Mutating a minibinder against cyclic pyranopterin monophosphate synthase

The target was bacterial cyclic pyranopterin monophosphate synthase, with this sequence: MGQREPSDPARRPGRRAGRGAVRLTHLDERGRARMVDVGGKPETERTATAEGAVKMSREAFDLVAAQAVAKGDVLAVAEVAGIMGAKRTGDLIPLCHPLGLDLVEVEAQLAPELPGVRITAVAKVLGRTGVEMEALTAVAVACLTVYDMVKAVDREMAIEEVRLVQKTGGTRGDWRRPEA

The starting design was a 69-residue minibinder: MRKIVLEIAKKIGAEYINLRKLENSVLVTFLVSNLSEEQKKELEEKYDADIEYFPKLDVYAVFIEFEKQ

Folding the sequences together gives this model.
């Protein structure tokens, strides 16, 4: 951490030793939202993988599955939407730096056990900040697209567990979600 | 990635390529900002492509299924 520590007006007397204060990174010393300054960070190859799912009724799942081998099916349209969502993340997440992504892959797969659709997204950049928000946005937008295309059949679908699975190339090293 | 997929991507100027494995084939999706009517016709005739324009995204999706050999 090369950043100067500002005065912390929220510091409380008597905090336990060894735990230290945890600070939100997107707030200035007045508590106002701001973009994180990344100008001092090196450009590195950075990746992120995210996942999520759309849980649906058996009836809705059967309809999606019946069309899953067709060109331009629900899964393919969701994959397109996810890729474009990742590309537009800087437009949608107010404090996220705009990025030129080197790679975005979005895979939508049938998940009969849910039942529903599982979405996985991988994003990669050569840059000064990670791409976890791009991967997460890709998954979220793909899930919303599945929802939108299937909602006439099932209004009770749930988008579930949109979450980061893995990241690499950051200054704090690689991370992988612990297995449950 | 197969050589033919990369050749198509280069010819049409695809910005993104997505792959999904199917039971006996691979579905390839090319995302590209512009396609001429001549390019659309060639893709449809030569590769049996389905082509969809998404106006809100301002992108063409070119879907081509390649059989596993």
């Amino acid at each position: 951490m090369g950043q100067r520590e500002p005065s912390d007006p929220a510091r409380r007397p008597g905090r336990r030793a060894g735990r230290g204060a945890v600070r939100l990174t997107h707030l200035d010393e007045r508590g106002r939202a701001r973009m994180v300054d990344v100008g001092g960070k090196p450009e590195t190859e950075r990746t992120a993988t995210a996942e999520g799912a759309v849980k649906m009724s058996r009836e809705a799942f059967d309809l999606v599955a019946a069309q899953a081998v067709a060109k331009g099916d629900v899964l393919a349209v969701a994959e397109v939407a996810g890729i474009m969502g990742a590309k537009r993340t800087g437009d949608l997440i107010p404090l996220c730096h705009p990025l030129g992504l080197d790679l975005v892959e979005v895979e939508a797969q049938l998940a009969p056990e849910l039942p529903g659709v599982r979405i996985t997204a991988v994003a990669k950049v050569l840059g000064r900040t990670g791409v976890e928000m791009e991967a997460l946005t890709a998954v979220a937008v793909a899930c919303l697209t599945v929802y939108d295309m299937v909602k006439a059949v099932d209004r009770e679908m749930a988008i579930e567990e949109v979450r980061l699975v893995q990241k690499t190339g950051g200054t704090r090293g690689d991370w992988r979600r612990p297995e449950a | 990635m197969r050589k033919i997929v990369l050749e198509i991507a280069k010819k049409i100027g695809a910005e993104y390529i997505n792959l999904r494995k199917l039971e006996n084939s691979v579905l390839v999706t090319f995302l590209v900002s512009n396609l001429s009517e001549e390019q659309k016709k060639e893709l449809e005739e030569k590769y049996d492509a389905d082509i969809e324009y998404f106006p809100k995204l301002d992108v063409y999706a070119v879907f081509i299924e390649f059989e596993k050999q």

All structures and binding effects described here were computed, not measured in a laboratory.

The site centered on a target helix with a hydrophobic face of A76, V77, V80, I83 and M84. At one end lay a loop from V69 to D73, at the other K87 and R88, and alongside ran a strand from V104 to Q109. The binder covered the helix with L31, F54, L57 and F63. Along its first strand, Y16 and N18 reached the target strand, while R20 formed salt bridges with target D73 and E79. Binder L27, D48, D50 and E65 gathered around target K71.

Each trial mutated the best design so far, called the parent.

In trial 1, the L22F, F54I and K56N mutations greatly reduced predicted affinity. F54 had rested on target V77 and V80, whereas L22 and K56 had only grazed the target. The variant could not be placed reliably, so its contacts were unknown. Losing the aromatic ring over the helix was a plausible cause, though not an isolated one.

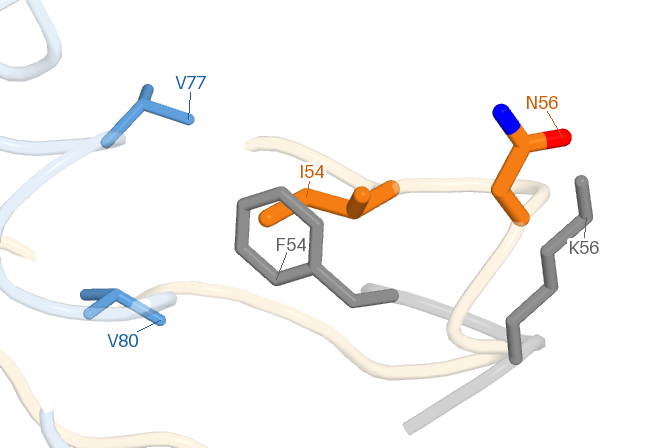
F54I and K56N with target V77 and V80, showing old side chains in gray, new ones in orange and target residues in blue. Dashes in these pictures mark polar contacts in a single prediction; the text counts only contacts that most of the models share.

For Y16I, N18F and L27K in trial 2, computed binding was far lower, and no dependable complex emerged. N18 had hydrogen bonded to the backbone of target V106, which a phenylalanine side chain cannot do. L27K also put a positive charge where leucine had touched target K71, and Y16I removed a ring from target I83, K87 and V104. Any of these could have contributed.

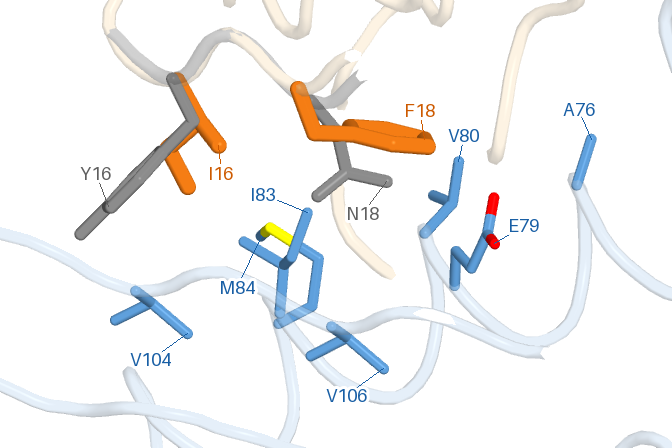
N18F and Y16I laid onto the parent's pose, with target residues including I83, V104 and V106.

Trial 3 tested E65Q, which left predicted binding about the same. Glutamate had packed against target K71. Glutamine only brushed K71 and V69, and binder L27 also lost its packing on K71. The negative charge at position 65 therefore seemed dispensable, and the parent was retained.

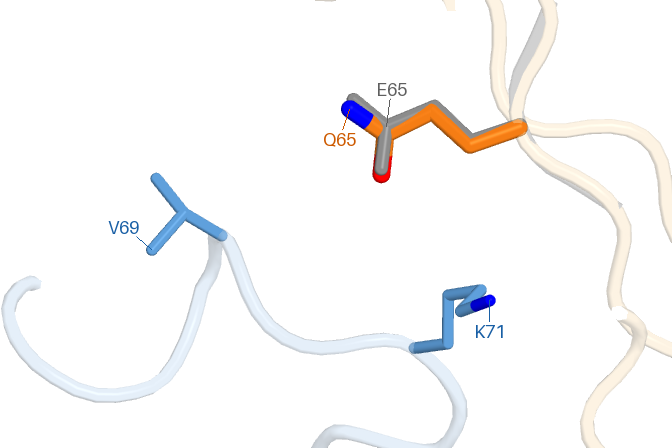
E65Q with target V69 and K71, the old binder laid onto the new pose.

With L57F engineered in for trial 4, the binder was predicted to be a tighter partner. This loop leucine had touched target M84 and made a backbone hydrogen bond to R88. Phenylalanine kept the M84 contact, although the hydrogen bond disappeared, as did the packing of binder E65 on target K71. Aromatic rings often sit favorably against methionine, which may have outweighed those losses. The L57F variant became the parent.

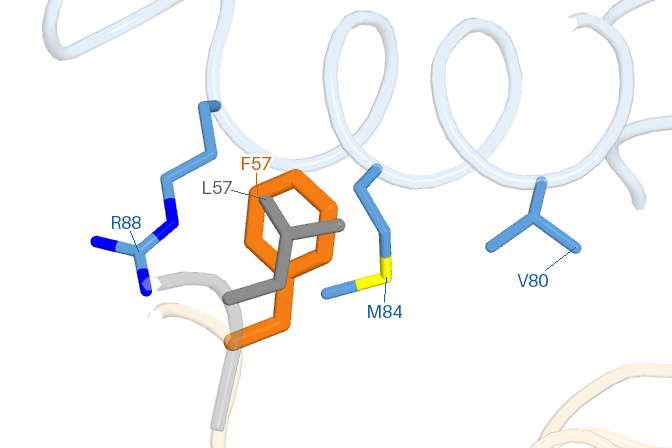
L57F with target V80, M84 and R88.

The trial 5 variant, S36T, had a modelled affinity similar to the parent's. Neither serine nor threonine made a lasting target contact from this loop, so the extra methyl group presumably had nothing to act on. It was not carried forward.

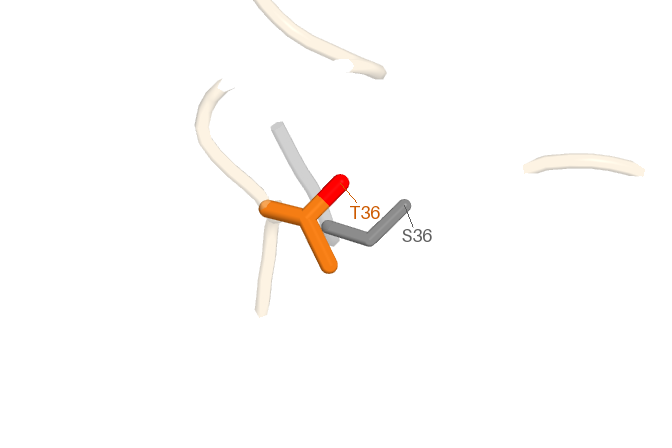
S36T, with no target residue near enough to draw.

In trial 6, the N18Y and F57W mutations sharply reduced predicted affinity and left the binding orientation uncertain. Tyrosine replaced the small amide that had bonded to the target V106 backbone, and tryptophan enlarged the ring on target M84. Either might have crowded the interface.

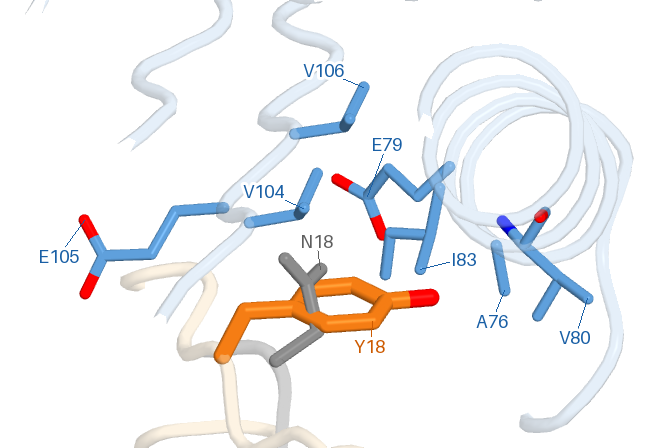
N18Y with target residues including E79, I83 and V106.

For L27M and F54M in trial 7, computed binding was much lower. M27 packed against target K71, which leucine had only skimmed in this parent, and M54 touched target V80 just as phenylalanine had. These contacts did not explain the drop. Together with trial 1, however, the result hinted that a flat, rigid ring at position 54 suited the helix better than an aliphatic chain.

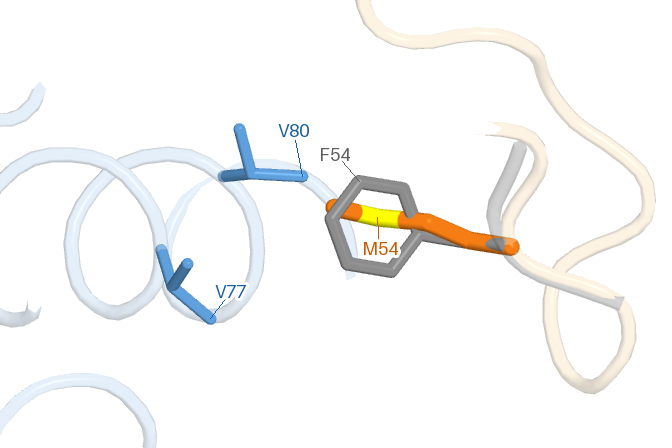
F54M with target V77 and V80.

Trial 8 tested Y16N and D50N, which helped predicted binding greatly. Y16 had lain against target I83, K87 and V104. The smaller N16 kept the I83 contact and hydrogen bonded to the V104 backbone, joining N18 in bonding to the target strand. On the binder's third strand, N50 stayed against target K71 and added a hydrogen bond to its backbone. Unlike aspartate, an asparagine side chain can donate a hydrogen bond to a backbone carbonyl. Either new bond, or both, could have driven the gain, and both mutations joined L57F in the parent.

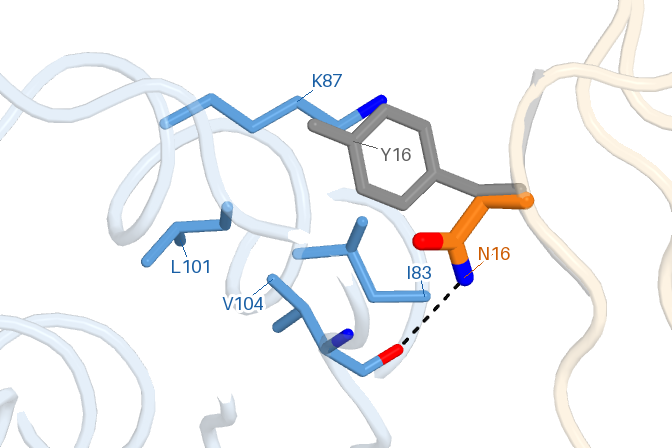
Y16N with target I83, K87, L101 and V104.

With N18I and K68I introduced in trial 9, the binder was predicted to be a far looser partner. I18 packed against target E79, V80 and I83 but gave up the hydrogen bond to V106. Binder position 68 had no stable target contact before or after. The likeliest reading was that added hydrophobic contact could not replace a well-placed bond to the backbone.

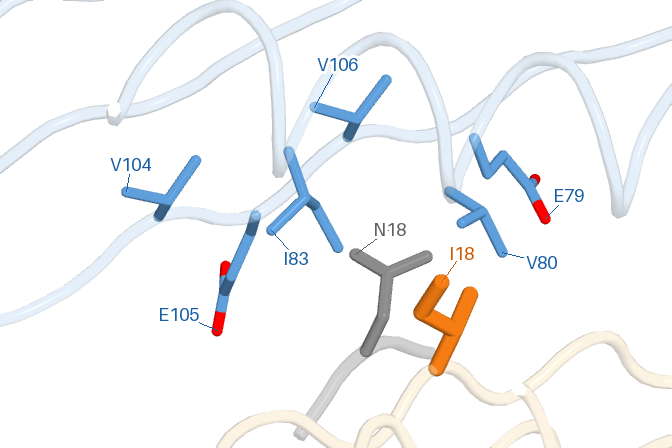
N18I with target residues including E79, V80, I83 and V106.

The trial 10 variant, D48E, roughly matched the parent in computed affinity and was not kept. This loop residue retained its backbone hydrogen bond to target K71, but the longer side chain lost the salt bridge. That charge pair apparently contributed little, as is common for salt bridges exposed to water.

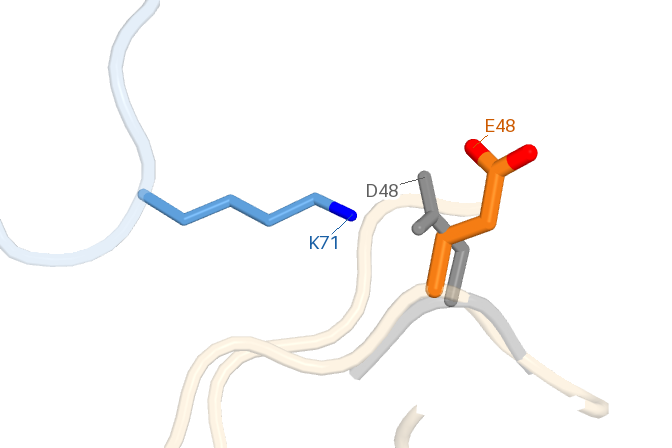
D48E with target K71.

In trial 11, the N24D mutation was neutral for predicted affinity. Neither residue engaged the target consistently from this loop. Binder L27 gained a contact with target A70, without evident benefit, and the parent stayed unchanged.

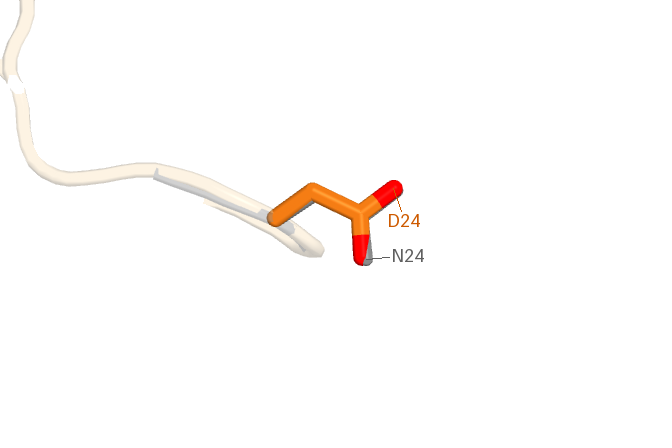
N24D, with no target residue near enough to draw.

For N16F, N18Y and Y47W in trial 12, modelled binding was far lower, with no trustworthy placement on the target. Both asparagines that had bonded to the target strand gave way to bulky rings. That probably mattered more than the change to Y47, which had only brushed target K71 from the binder's second helix.

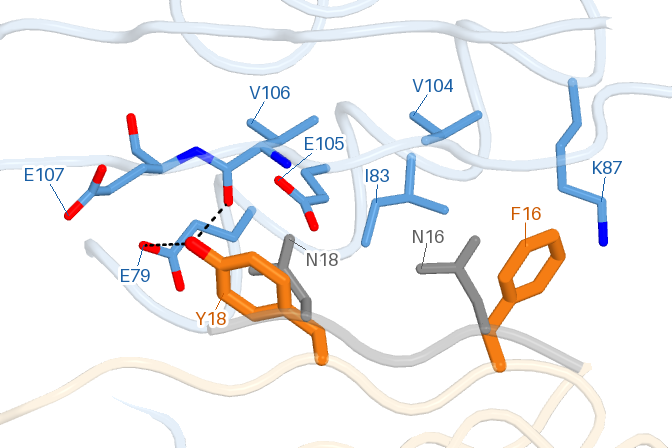
N18Y and N16F with target residues including I83, K87, V104 and V106.

Trial 13 tested N16Y, L22V and E65Y, which hurt predicted binding badly. Y16 recovered its original packing but lost the hydrogen bond to target V104, and V22 lost a faint contact with target A68. Y65 packed against target V69 and K71 and bonded to the V69 backbone, while binder F63 came off K71. Because N50 was still present, the drop supported a role for N16 in trial 8, although the accompanying mutations prevented a firm conclusion.

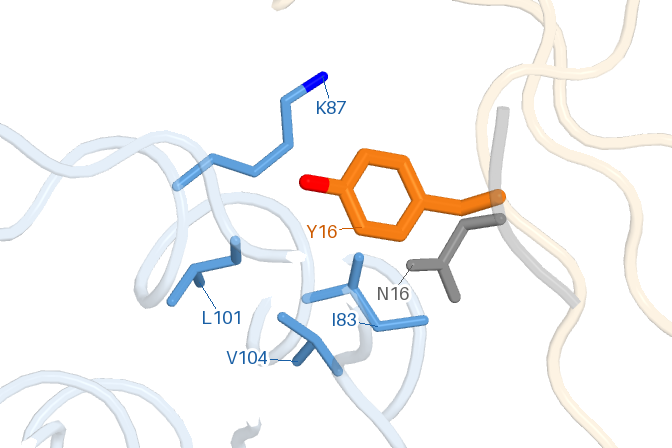
N16Y with target I83, K87, L101 and V104.

With L22K, E52R and E65Q engineered in for trial 14, the binder was predicted to be a tighter partner. Where L22 had grazed target A68, K22 hydrogen bonded to its backbone. R52 kept a light touch on target G72 and added one on V77. Q65 settled against target K71, while binder F63 lost that contact. E65Q alone had been neutral in an earlier parent, so the lysine's new bond was an attractive explanation, but the three effects were not separated. All three mutations passed into the parent.

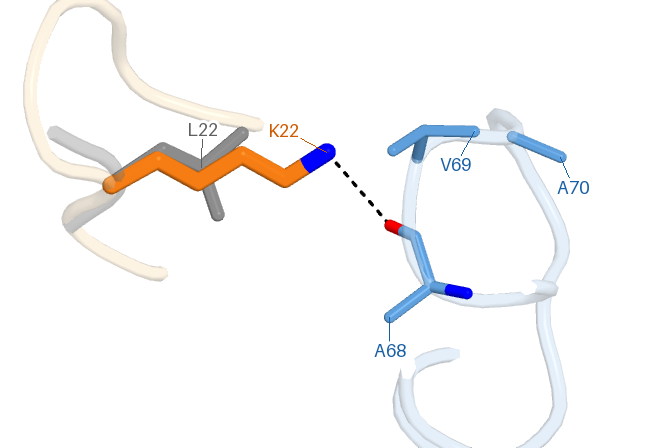
L22K with target A68, V69 and A70.

The trial 15 variant, carrying I17N, N18Y and R52W, had much lower computed affinity than the parent and no well-defined complex. I17 had only skimmed target V104 and E105, and R52 had been similarly peripheral. Suspicion again fell on the loss of N18 and its bond to target V106.

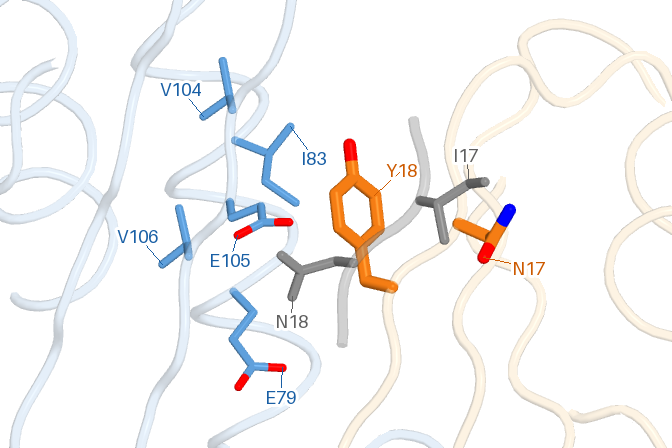
N18Y and I17N with target E79, I83, V104, E105 and V106.

In trial 16, the K56T mutation reduced predicted affinity. Both residues made only glancing contact with target R88, and neighboring binder F57 gained packing on target A81, so the contacts did not account for the loss. A beta-branched residue may have suited this loop less well. K56 was retained.

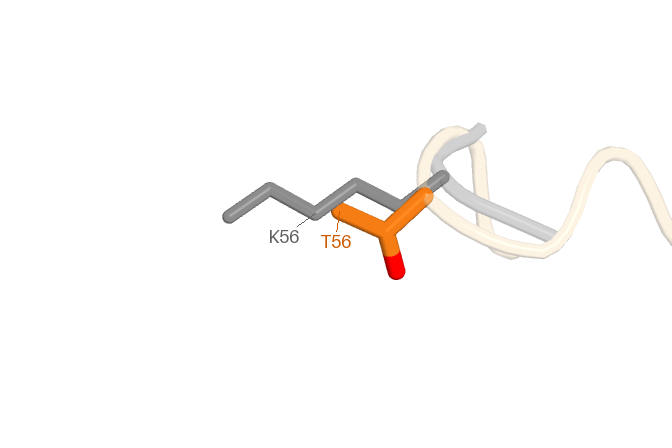
K56T, with no target residue near enough to draw.

The best design came from trial 14 and carried Y16N, L22K, D50N, E52R, L57F and E65Q. It was predicted to bind far better than the starting design, with a confidently modelled interface.

Its sequence was: MRKIVLEIAKKIGAENINLRKKENSVLVTFLVSNLSEEQKKELEEKYDANIRYFPKFDVYAVFIQFEKQ

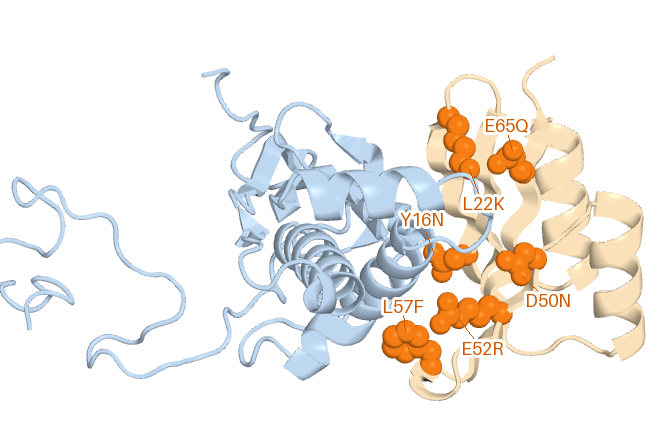
The final complex, with the target in pale blue, the binder in pale orange and side chains that differed from the start as orange spheres.

Overall, the predictions favored hydrophobic cover for the target helix, flanked by hydrogen bonds to the target backbone. In the final design, binder L31, F54, F57 and F63 supplied the cover. Phenylalanine outperformed leucine at position 57, and both variants that replaced F54 fared much worse. Small amides at positions 16 and 18 bonded to the backbone of target V104 and V106, with N16 also bonding to K87. Binder R20 paired with target D73 and E79, and the K21 backbone bonded to target E107 and Q109, though neither position was varied. Near the target loop, the favored design placed the donors K22 and N50 on the backbone of target A68 and K71, while acidic partners for K71 seemed to matter little.

The clearest thing to avoid was an aromatic or hydrophobic replacement for N16 or N18. Every such variant was predicted to bind far worse, although each carried other mutations too. Along the target strand, the predictions favored short polar side chains that could reach the backbone over larger ones that offered more surface.